An arginine on a β-strand, flanked by hydrophobic side chains and lysine-rich surroundings, marks this site on the Arm DNA-binding domain-containing protein from Serratia. The binder is a nanobody. All structures here are modeled, and every effect on binding is a prediction drawn from them, not a measurement.

Target sequence: MTDKPAGKPLSSKASEMMKPTDKNKADTGENRGLRVTCCASSIKTFFYRYTSPVTNKLSLVKIGSFPQTSLAMARMKLQERKLIRSEGHCPASELKDEKQRLLEESQKPKAAVLTVEGLVV

Starting nanobody: QVQLVESGGGSAQPGGSLRLSCAVSGSSFNIFDAGWFRQAPGKQRELVARIDLFLGTTNYADSVKGRFTISRDNGWNTVYLQSNSLKPEDSAVYYCNVLLRLLGRDYGEEYWGQGTQVTVSS

This is the structural model for those sequences.
């Protein structure tokens, strides 16, 4: 029952050299919930899959893409999102709401653009 | 821009089988999870089966364990529910559910099918 999910953790080589035909991969242990995909253009993207504490439904939020985001960086950002979740917030909903606010502000003449540092909770 | 097309519902005799299918189409996306839920009249919608498409791990309701199998067709984004040894209590509207991310978005969303009726004679 537990033997399958206790597979090997992600490796930087395997994740960052992933091809579009490769099986999608998931991390293990304390990095459980970290997922990596490779699209047709060979861009590798990391996601956090979790149960939202707000809706109690499965949710998914992007962490970043290689090479801008390495596996090590993805793991650090994953832990930051896990902290948000542990505080009772939904990382995906917060990201979605923030993008909507920035879009609405960009449609205003000379509107000030909120930065991520200005909205950290 | 995402469409879920369900098929394979209908009538069956007790002990019979049905194979439900859910084809996911539309713009470019990544599917992370897929599942089947069902709702009988007067009852709450319940999870029947779910598959984590990255790990391949599955979850089943106790009432269908050993009789139902969830699977997928790699490359066509189709999810199946093979429903064997059907009982009258399996009669319900069955709904496909997926967690997917549209390419270019930073979050995933759930999508639901419109439902397909399964009726098992008593």
């Amino acid at each position: 029952m537990t033997d399958k999910p206790a597979g090997k953790p992600l490796s930087s080589k395997a994740s960052e050299m992933m091809k579009p035909t490769d099986k999608n991969k998931a991390d293990t242990g304390e990095n459980r919930g970290l997922r990596v995909t490779c699209c047709a253009s060979s861009i590798k993207t990391f996601f956090y899959r979790y149960t939202s504490p707000v809706t109690n439904k499965l949710s998914l939020v992007k962490i970043g893409s290689f090479p801008q985001t390495s596996l090590a960086m993805a793991r650090m950002k994953l832990q930051e999102r896990k902290l948000i979740r542990s505080e009772g917030h939904c990382p995906a909903s917060e990201l979605k709401d923030e993008k909507q606010r920035l879009l609405e502000e960009s449609q205003k003449p000379k509107a000030a653009v909120l930065t991520v540092e200005g909205l950290v909770v | 821009q995402v469409q879920l097309v369900e098929s394979g519902g209908g009538s069956a005799q007790p002990g019979g089988s049905l194979r439900l299918s859910c084809a996911v189409s539309g713009s470019s996306f990544n599917i992370f999870d897929a599942g089947w839920f069902r709702q009988a009249p007067g009852k709450q919608r319940e999870l029947v089966a779910r598959i984590d498409l990255f790990l391949g791990t599955t979850n089943y309701a106790d009432s269908v364990k050993g009789r139902f199998t969830i699977s997928r067709d790699n490359g066509w984004n189709t999810v199946y529910l093979q429903s064997n040894s059907l009982k009258p209590e399996d009669s319900a509207v069955y709904y496909c559910n997926v967690l997917l991310r549209l390419l270019g978005r930073d979050y995933g969303e759930e999508y639901w099918g419109q439902g397909t009726q399964v009726t098992v004679s008593s």

Numbering runs sequentially along each chain, not by an antibody scheme. Initially, binder Phe32 lies against target Arg35, Phe47 and Leu60, while binder Asp52 pairs with target Arg35 and Arg49. Each candidate is compared with the parent, the best design so far.

## Candidate 1

Q: Binder Leu55 rests on target Ala26, while Ile31 and Leu103 lack steady partners. What does Ile31Leu + Leu55Ile + Leu103Glu do?

A: It ranks better and becomes the parent. Glu103 meets target Cys39 and hydrogen-bonds to Ser41, while Leu31 and Ile55 only graze the target. The new polar contact may help, though no change is isolated.

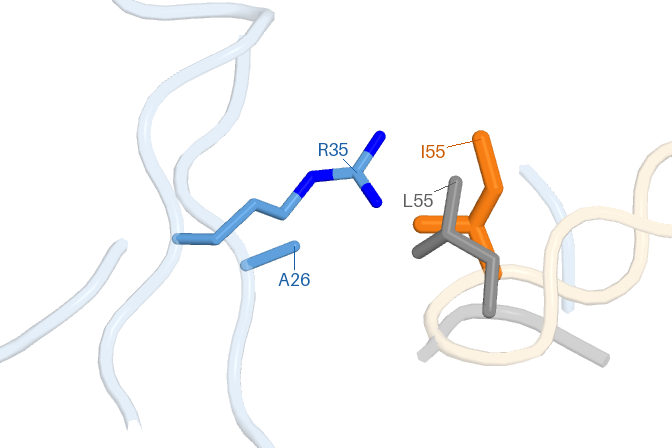
Leu55Ile, with the old side chain gray, the new one orange, and target Ala26 and Arg35 blue. Here and below, any dashes link polar atoms that lie close in one sampled model; the text goes by what most predictions agree on, which may be fewer bonds.

## Candidate 2

Q: Binder Ser28 has no steady partner, and Ile55 brushes target Pro5, Ala26 and Arg35. How does Ser28Leu + Ile55Met fare?

A: Predicted binding is far weaker, and no reliable pose emerges. The sparse original contacts do not explain this.

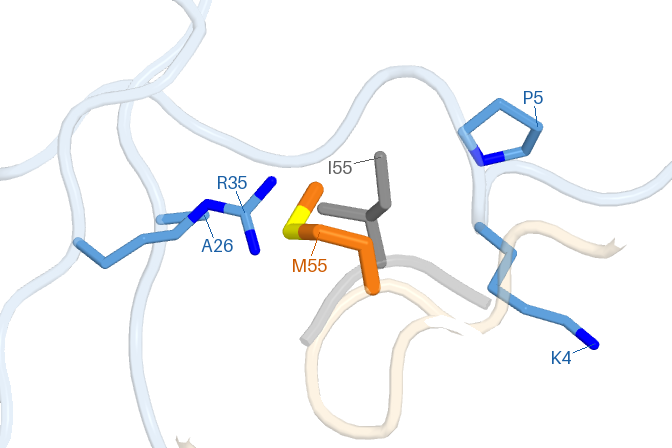
Ile55Met on the parent's pose, near target Pro5, Ala26 and Arg35.

## Candidate 3

Q: Binder Phe54 covers target residues 24–26, Arg35 and Thr37; Arg101 touches target Phe47; Glu103 meets target Cys39 and Ser41. What of Phe54Tyr + Arg101Ala + Glu103Phe?

A: It ranks far worse and cannot be placed reliably. Shortening residue 101 and removing the hydrogen-bonding group at 103 are plausible costs.

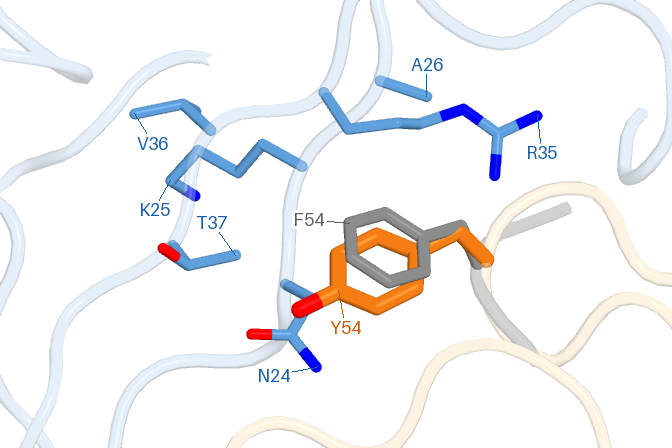
Phe54Tyr on the parent's pose, near target Asn24, Lys25 and Arg35.

## Candidate 4

Q: Binder Gly56 lacks steady contacts, while Tyr107 and Gly108 skim target Leu60. What follows from Gly56Arg + Tyr107Asp + Gly108Leu?

A: The calculation strongly disfavors it. The binder docks differently, with Arg56 on target Lys99, Asp107 paired with target Arg35, and Leu108 on target Phe47 and Leu60. The parent's pose may lack room for leucine at 108.

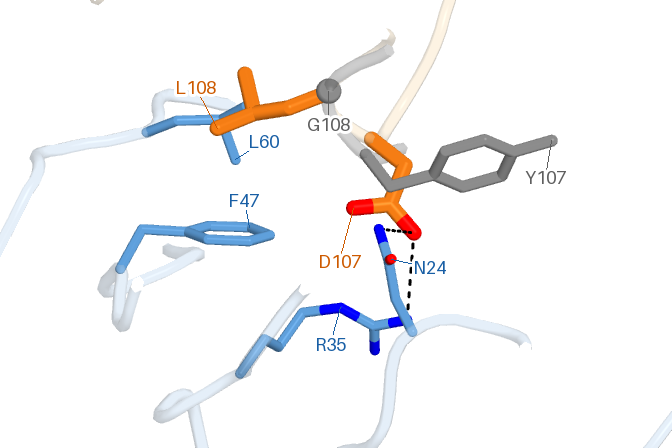
Tyr107Asp + Gly108Leu, parent superimposed, near target Arg35, Phe47 and Leu60.

## Candidate 5

Q: Binder Ile55 grazes target Pro5, Ala26 and Arg35, as Tyr107 and Gly108 do target Leu60. How does Ile55Tyr + Tyr107Met + Gly108Asn compare?

A: It is expected to be a far weaker binder, with no dependable pose. Gly108 is again replaced, hinting that its smallness or flexibility matters.

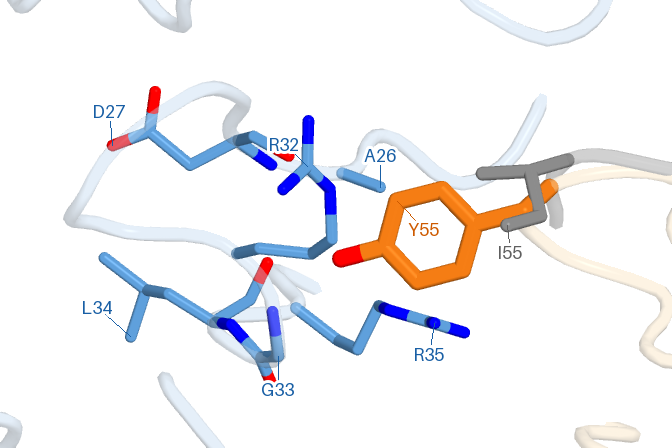
Ile55Tyr on the parent's pose, near target Ala26, Asp27 and Arg35.

## Candidate 6

Q: Binder Arg101 leans on target Phe47, and Glu110 forms a salt bridge with target Lys57. What does Arg101Ile + Glu110Asp do?

A: The pair is predicted to boost binding and is carried forward. Ile101 keeps the Phe47 contact, while Asp110 loses the bridge. A hydrophobic side chain probably suits the aromatic ring better, and the bridge appears dispensable.

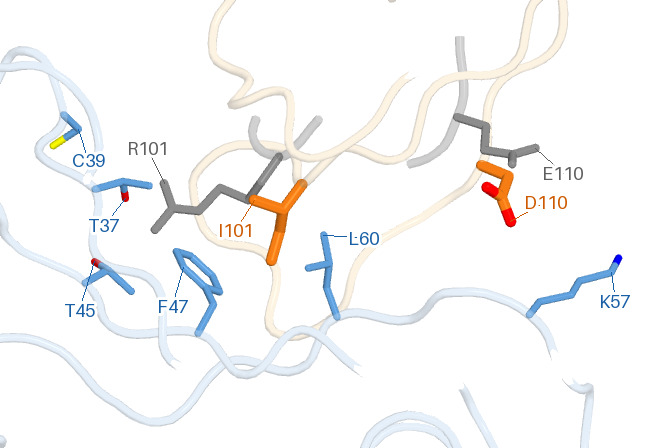
Arg101Ile + Glu110Asp near target Phe47, Lys57 and Leu60.

## Candidate 7

Q: Binder Leu99 lies along target Leu58, Ser59 and Leu60, and Ile101 touches target Phe47. What of Leu99Val + Ile101Phe?

A: It ranks far worse, and its placement is uncertain. Valine may fall short of the strand, or phenylalanine may crowd Phe47.

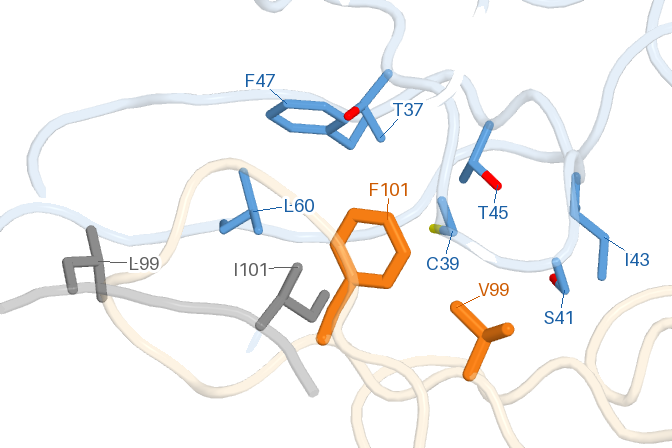
Leu99Val + Ile101Phe near target Thr37, Phe47 and Leu60.

## Candidate 8

Q: Binder Arg50 touches target Leu58, Leu99 lines target residues 58–60, and Arg105 brushes target Phe47 and Lys62. How does Arg50Lys + Leu99Phe + Arg105Pro fare?

A: Predicted binding is much weaker, without a trustworthy pose. A ring at 99 may fit poorly, and proline could distort CDR3.

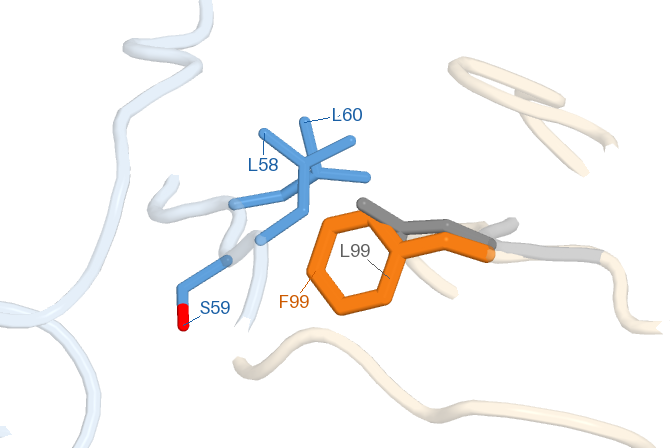
Leu99Phe on the parent's pose, near target Leu58, Ser59 and Leu60.

## Candidate 9

Q: Binder Asn30 rests on target Thr37, and Asp52 bridges target Arg35 and Arg49. What follows from Asn30Trp + Asp52Gln?

A: The changes are predicted to diminish binding sharply, leaving no clear pose. Neutral glutamine cannot form those salt bridges, a likely cost, though tryptophan's bulk may contribute.

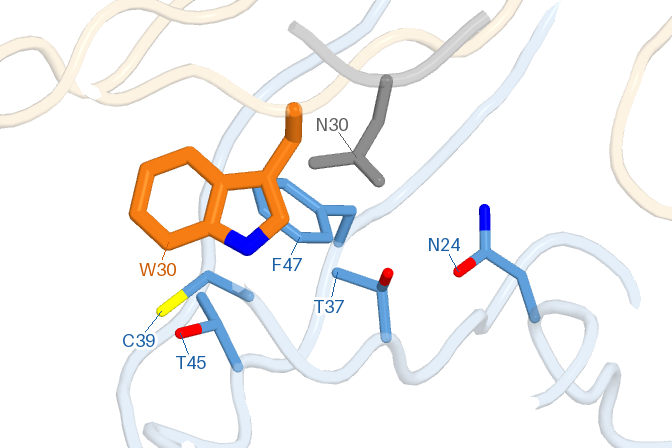
Asn30Trp near target Asn24, Thr37 and Phe47.

## Candidate 10

Q: Binder Phe32 contacts target Arg35, Thr37, Phe47 and Leu60; Phe54 covers target residues 24–26, Arg35 and Thr37. What does Phe32Glu + Phe54Lys do?

A: It is heavily disfavored by the calculation. The pose shifts, with Glu32 retaining only target Leu60 and Lys54 only target Asn24. Flexible charged side chains apparently cannot replace the rings' broad packing.

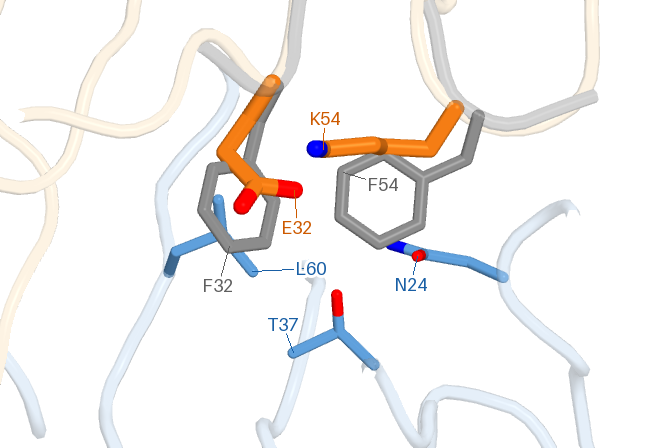
Phe32Glu + Phe54Lys, parent superimposed, near target Asn24, Thr37 and Leu60.

## Candidate 11

Q: Binder Phe54 has those same contacts, and Tyr107 touches target Lys96. How does Phe54Tyr + Tyr107Leu compare?

A: It is expected to be a stronger binder and becomes the parent. Tyr54 stays on target residues 24–26, Leu107 reaches target Val61 and Ala92, and binder Leu31 gains a backbone hydrogen bond to target Asn24. Leucine's hydrophobic fit may help. Tyrosine alone seems unlikely to explain candidate 3.

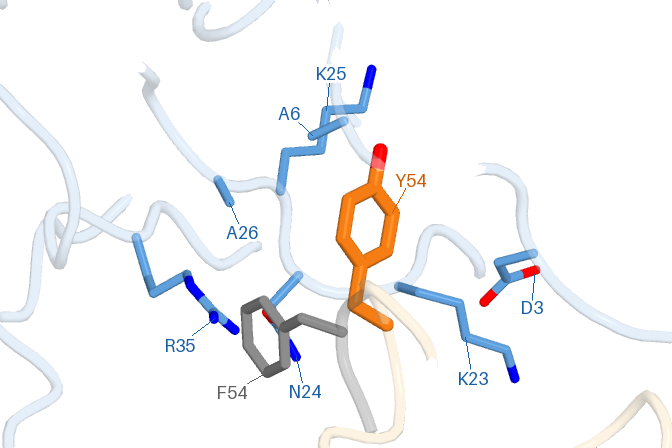
Phe54Tyr near target Asn24, Lys25 and Ala26.

## Candidate 12

Q: Binder Tyr54 sits on target Asn24, Lys25 and Ala26, and Glu103 on target Cys39. What of Tyr54Arg + Glu103Gln?

A: It ranks far worse. In a different pose, Arg54 has no steady partner and Gln103 grazes target Glu98. Both changes make the binder more positive, which probably suits this basic surface poorly.

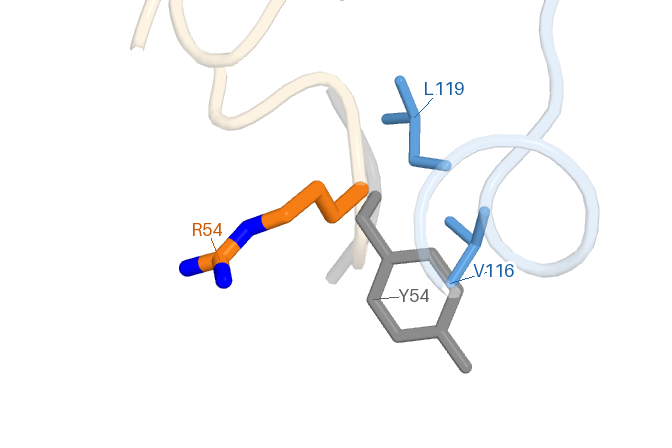
Tyr54Arg, parent superimposed, with target Val116 and Leu119.

## Candidate 13

Q: Binder Arg105 skims target Phe47 and Lys62. Binder Asp106 pairs backbones with target Lys62 and forms salt bridges with Lys62 and Lys99. How does Arg105Pro + Asp106Gly fare?

A: Predicted binding is far weaker, and the pose is unresolved. Glycine removes the bridging charge, and either change may reshape the loop.

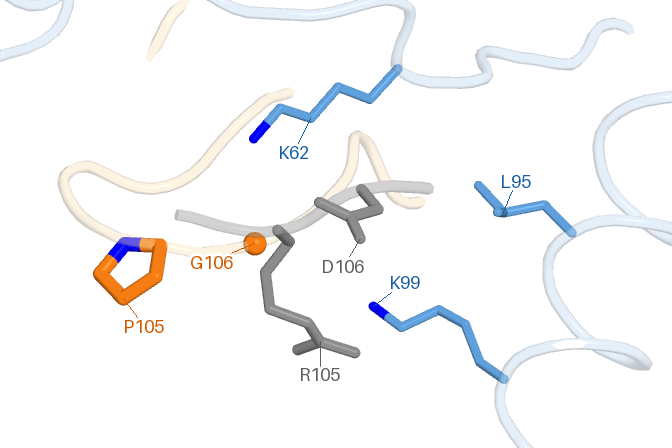
Arg105Pro + Asp106Gly on the parent's pose, near target Lys62, Leu95 and Lys99.

## Candidate 14

Q: Binder Tyr54 covers target residues 24–26, and Leu107 touches target Val61 and Ala92. What does Tyr54Phe + Leu107Pro do?

A: The calculation strongly disfavors it and finds no convincing pose. Earlier parents accommodate Phe54, so suspicion falls on proline, which may disturb neighboring backbone hydrogen bonds.

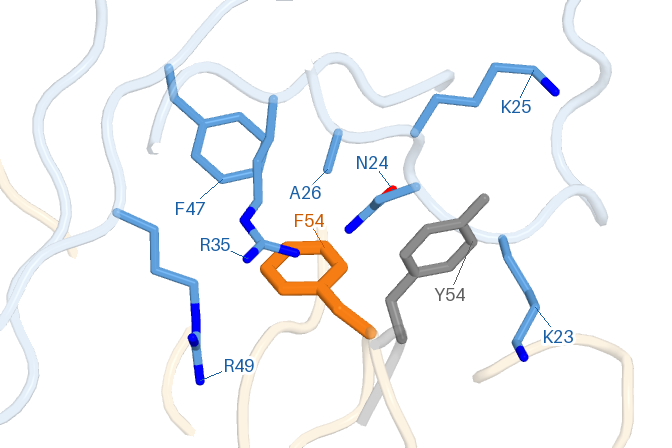
Tyr54Phe near target Asn24, Lys25 and Ala26.

## Candidate 15

Q: Binder Tyr54 covers target residues 24–26, Ile55 touches target Ala26, and Ile101 meets target Phe47 and Leu60. What follows from Tyr54Phe + Ile55Glu + Ile101Val?

A: It is expected to be a much weaker binder. Yet Phe54 still packs broadly, Val101 keeps both partners, and Glu55 adds a salt bridge to target Arg35. The contacts do not explain the result.

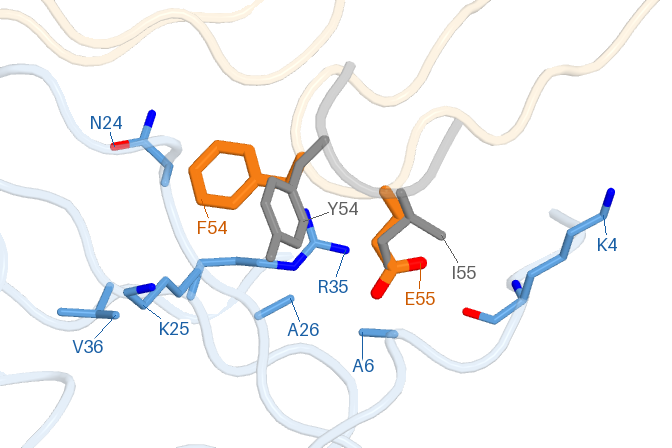
Tyr54Phe + Ile55Glu near target Asn24, Ala26 and Arg35.

## Candidate 16

Q: Binder Leu31 makes a backbone hydrogen bond to target Asn24, while Leu53 has no steady partner. How does Leu31Met + Leu53Ser compare?

A: It ranks far worse. Both new residues hydrogen-bond to Asn24, but the pose shifts, losing some packing against target Ala26, Arg49 and Leu60. Binder Leu53 may support CDR2's shape.

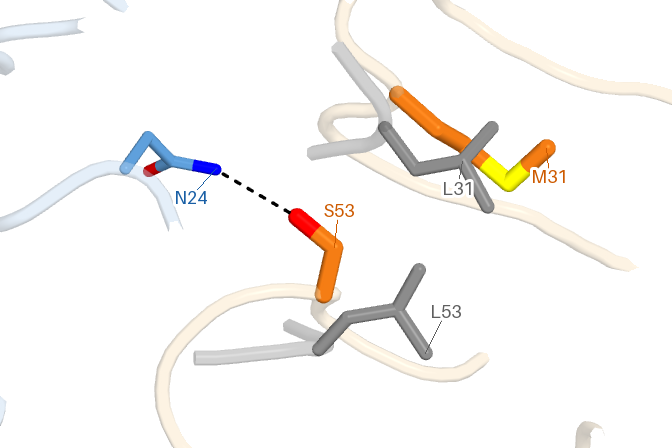
Leu31Met + Leu53Ser near target Asn24.

## What the target wants

Candidate 11 is the overall best, ranking far better than the start, with a confidently modeled interface. It carries Ile31Leu + Phe54Tyr + Leu55Ile + Arg101Ile + Leu103Glu + Tyr107Leu + Glu110Asp.

Final nanobody: QVQLVESGGGSAQPGGSLRLSCAVSGSSFNLFDAGWFRQAPGKQRELVARIDLYIGTTNYADSVKGRFTISRDNGWNTVYLQSNSLKPEDSAVYYCNVLLILEGRDLGEDYWGQGTQVTVSS

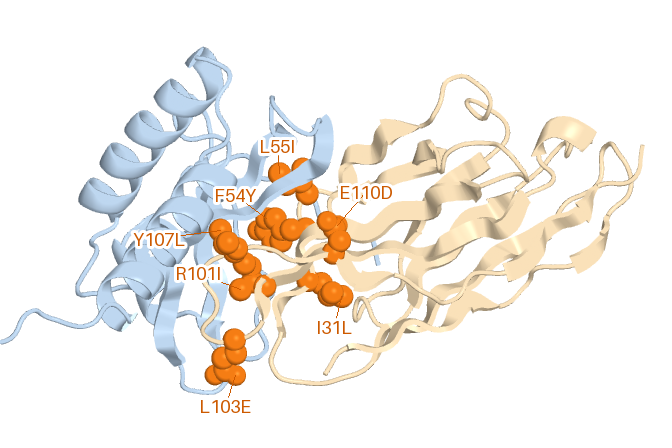
The final complex, with the target pale blue, the binder pale orange, and side chains that differ from the start as orange spheres.

The predictions favor acidic residues facing the target's positive charges: binder Asp33 at target Arg49, Asp52 at target Arg35 and Arg49, and Asp106 at target Lys62 and Lys99. They favor aromatic rings at binder positions 32 and 54, and aliphatic side chains in CDR3: Leu99 on target Leu58 and Leu60, Ile101 on target Phe47 and Leu60, and Leu107 on target Val61 and Ala92. Binder Asp106 and Gly108 also pair with the target strand's backbone.

Disfavored designs include those that replace the rings with charges, remove Asp52 or Asp106, resize Leu99 or Ile101, enlarge Gly108, or put proline at 105 or 107. Because every candidate combines changes, these single-position preferences remain inferences.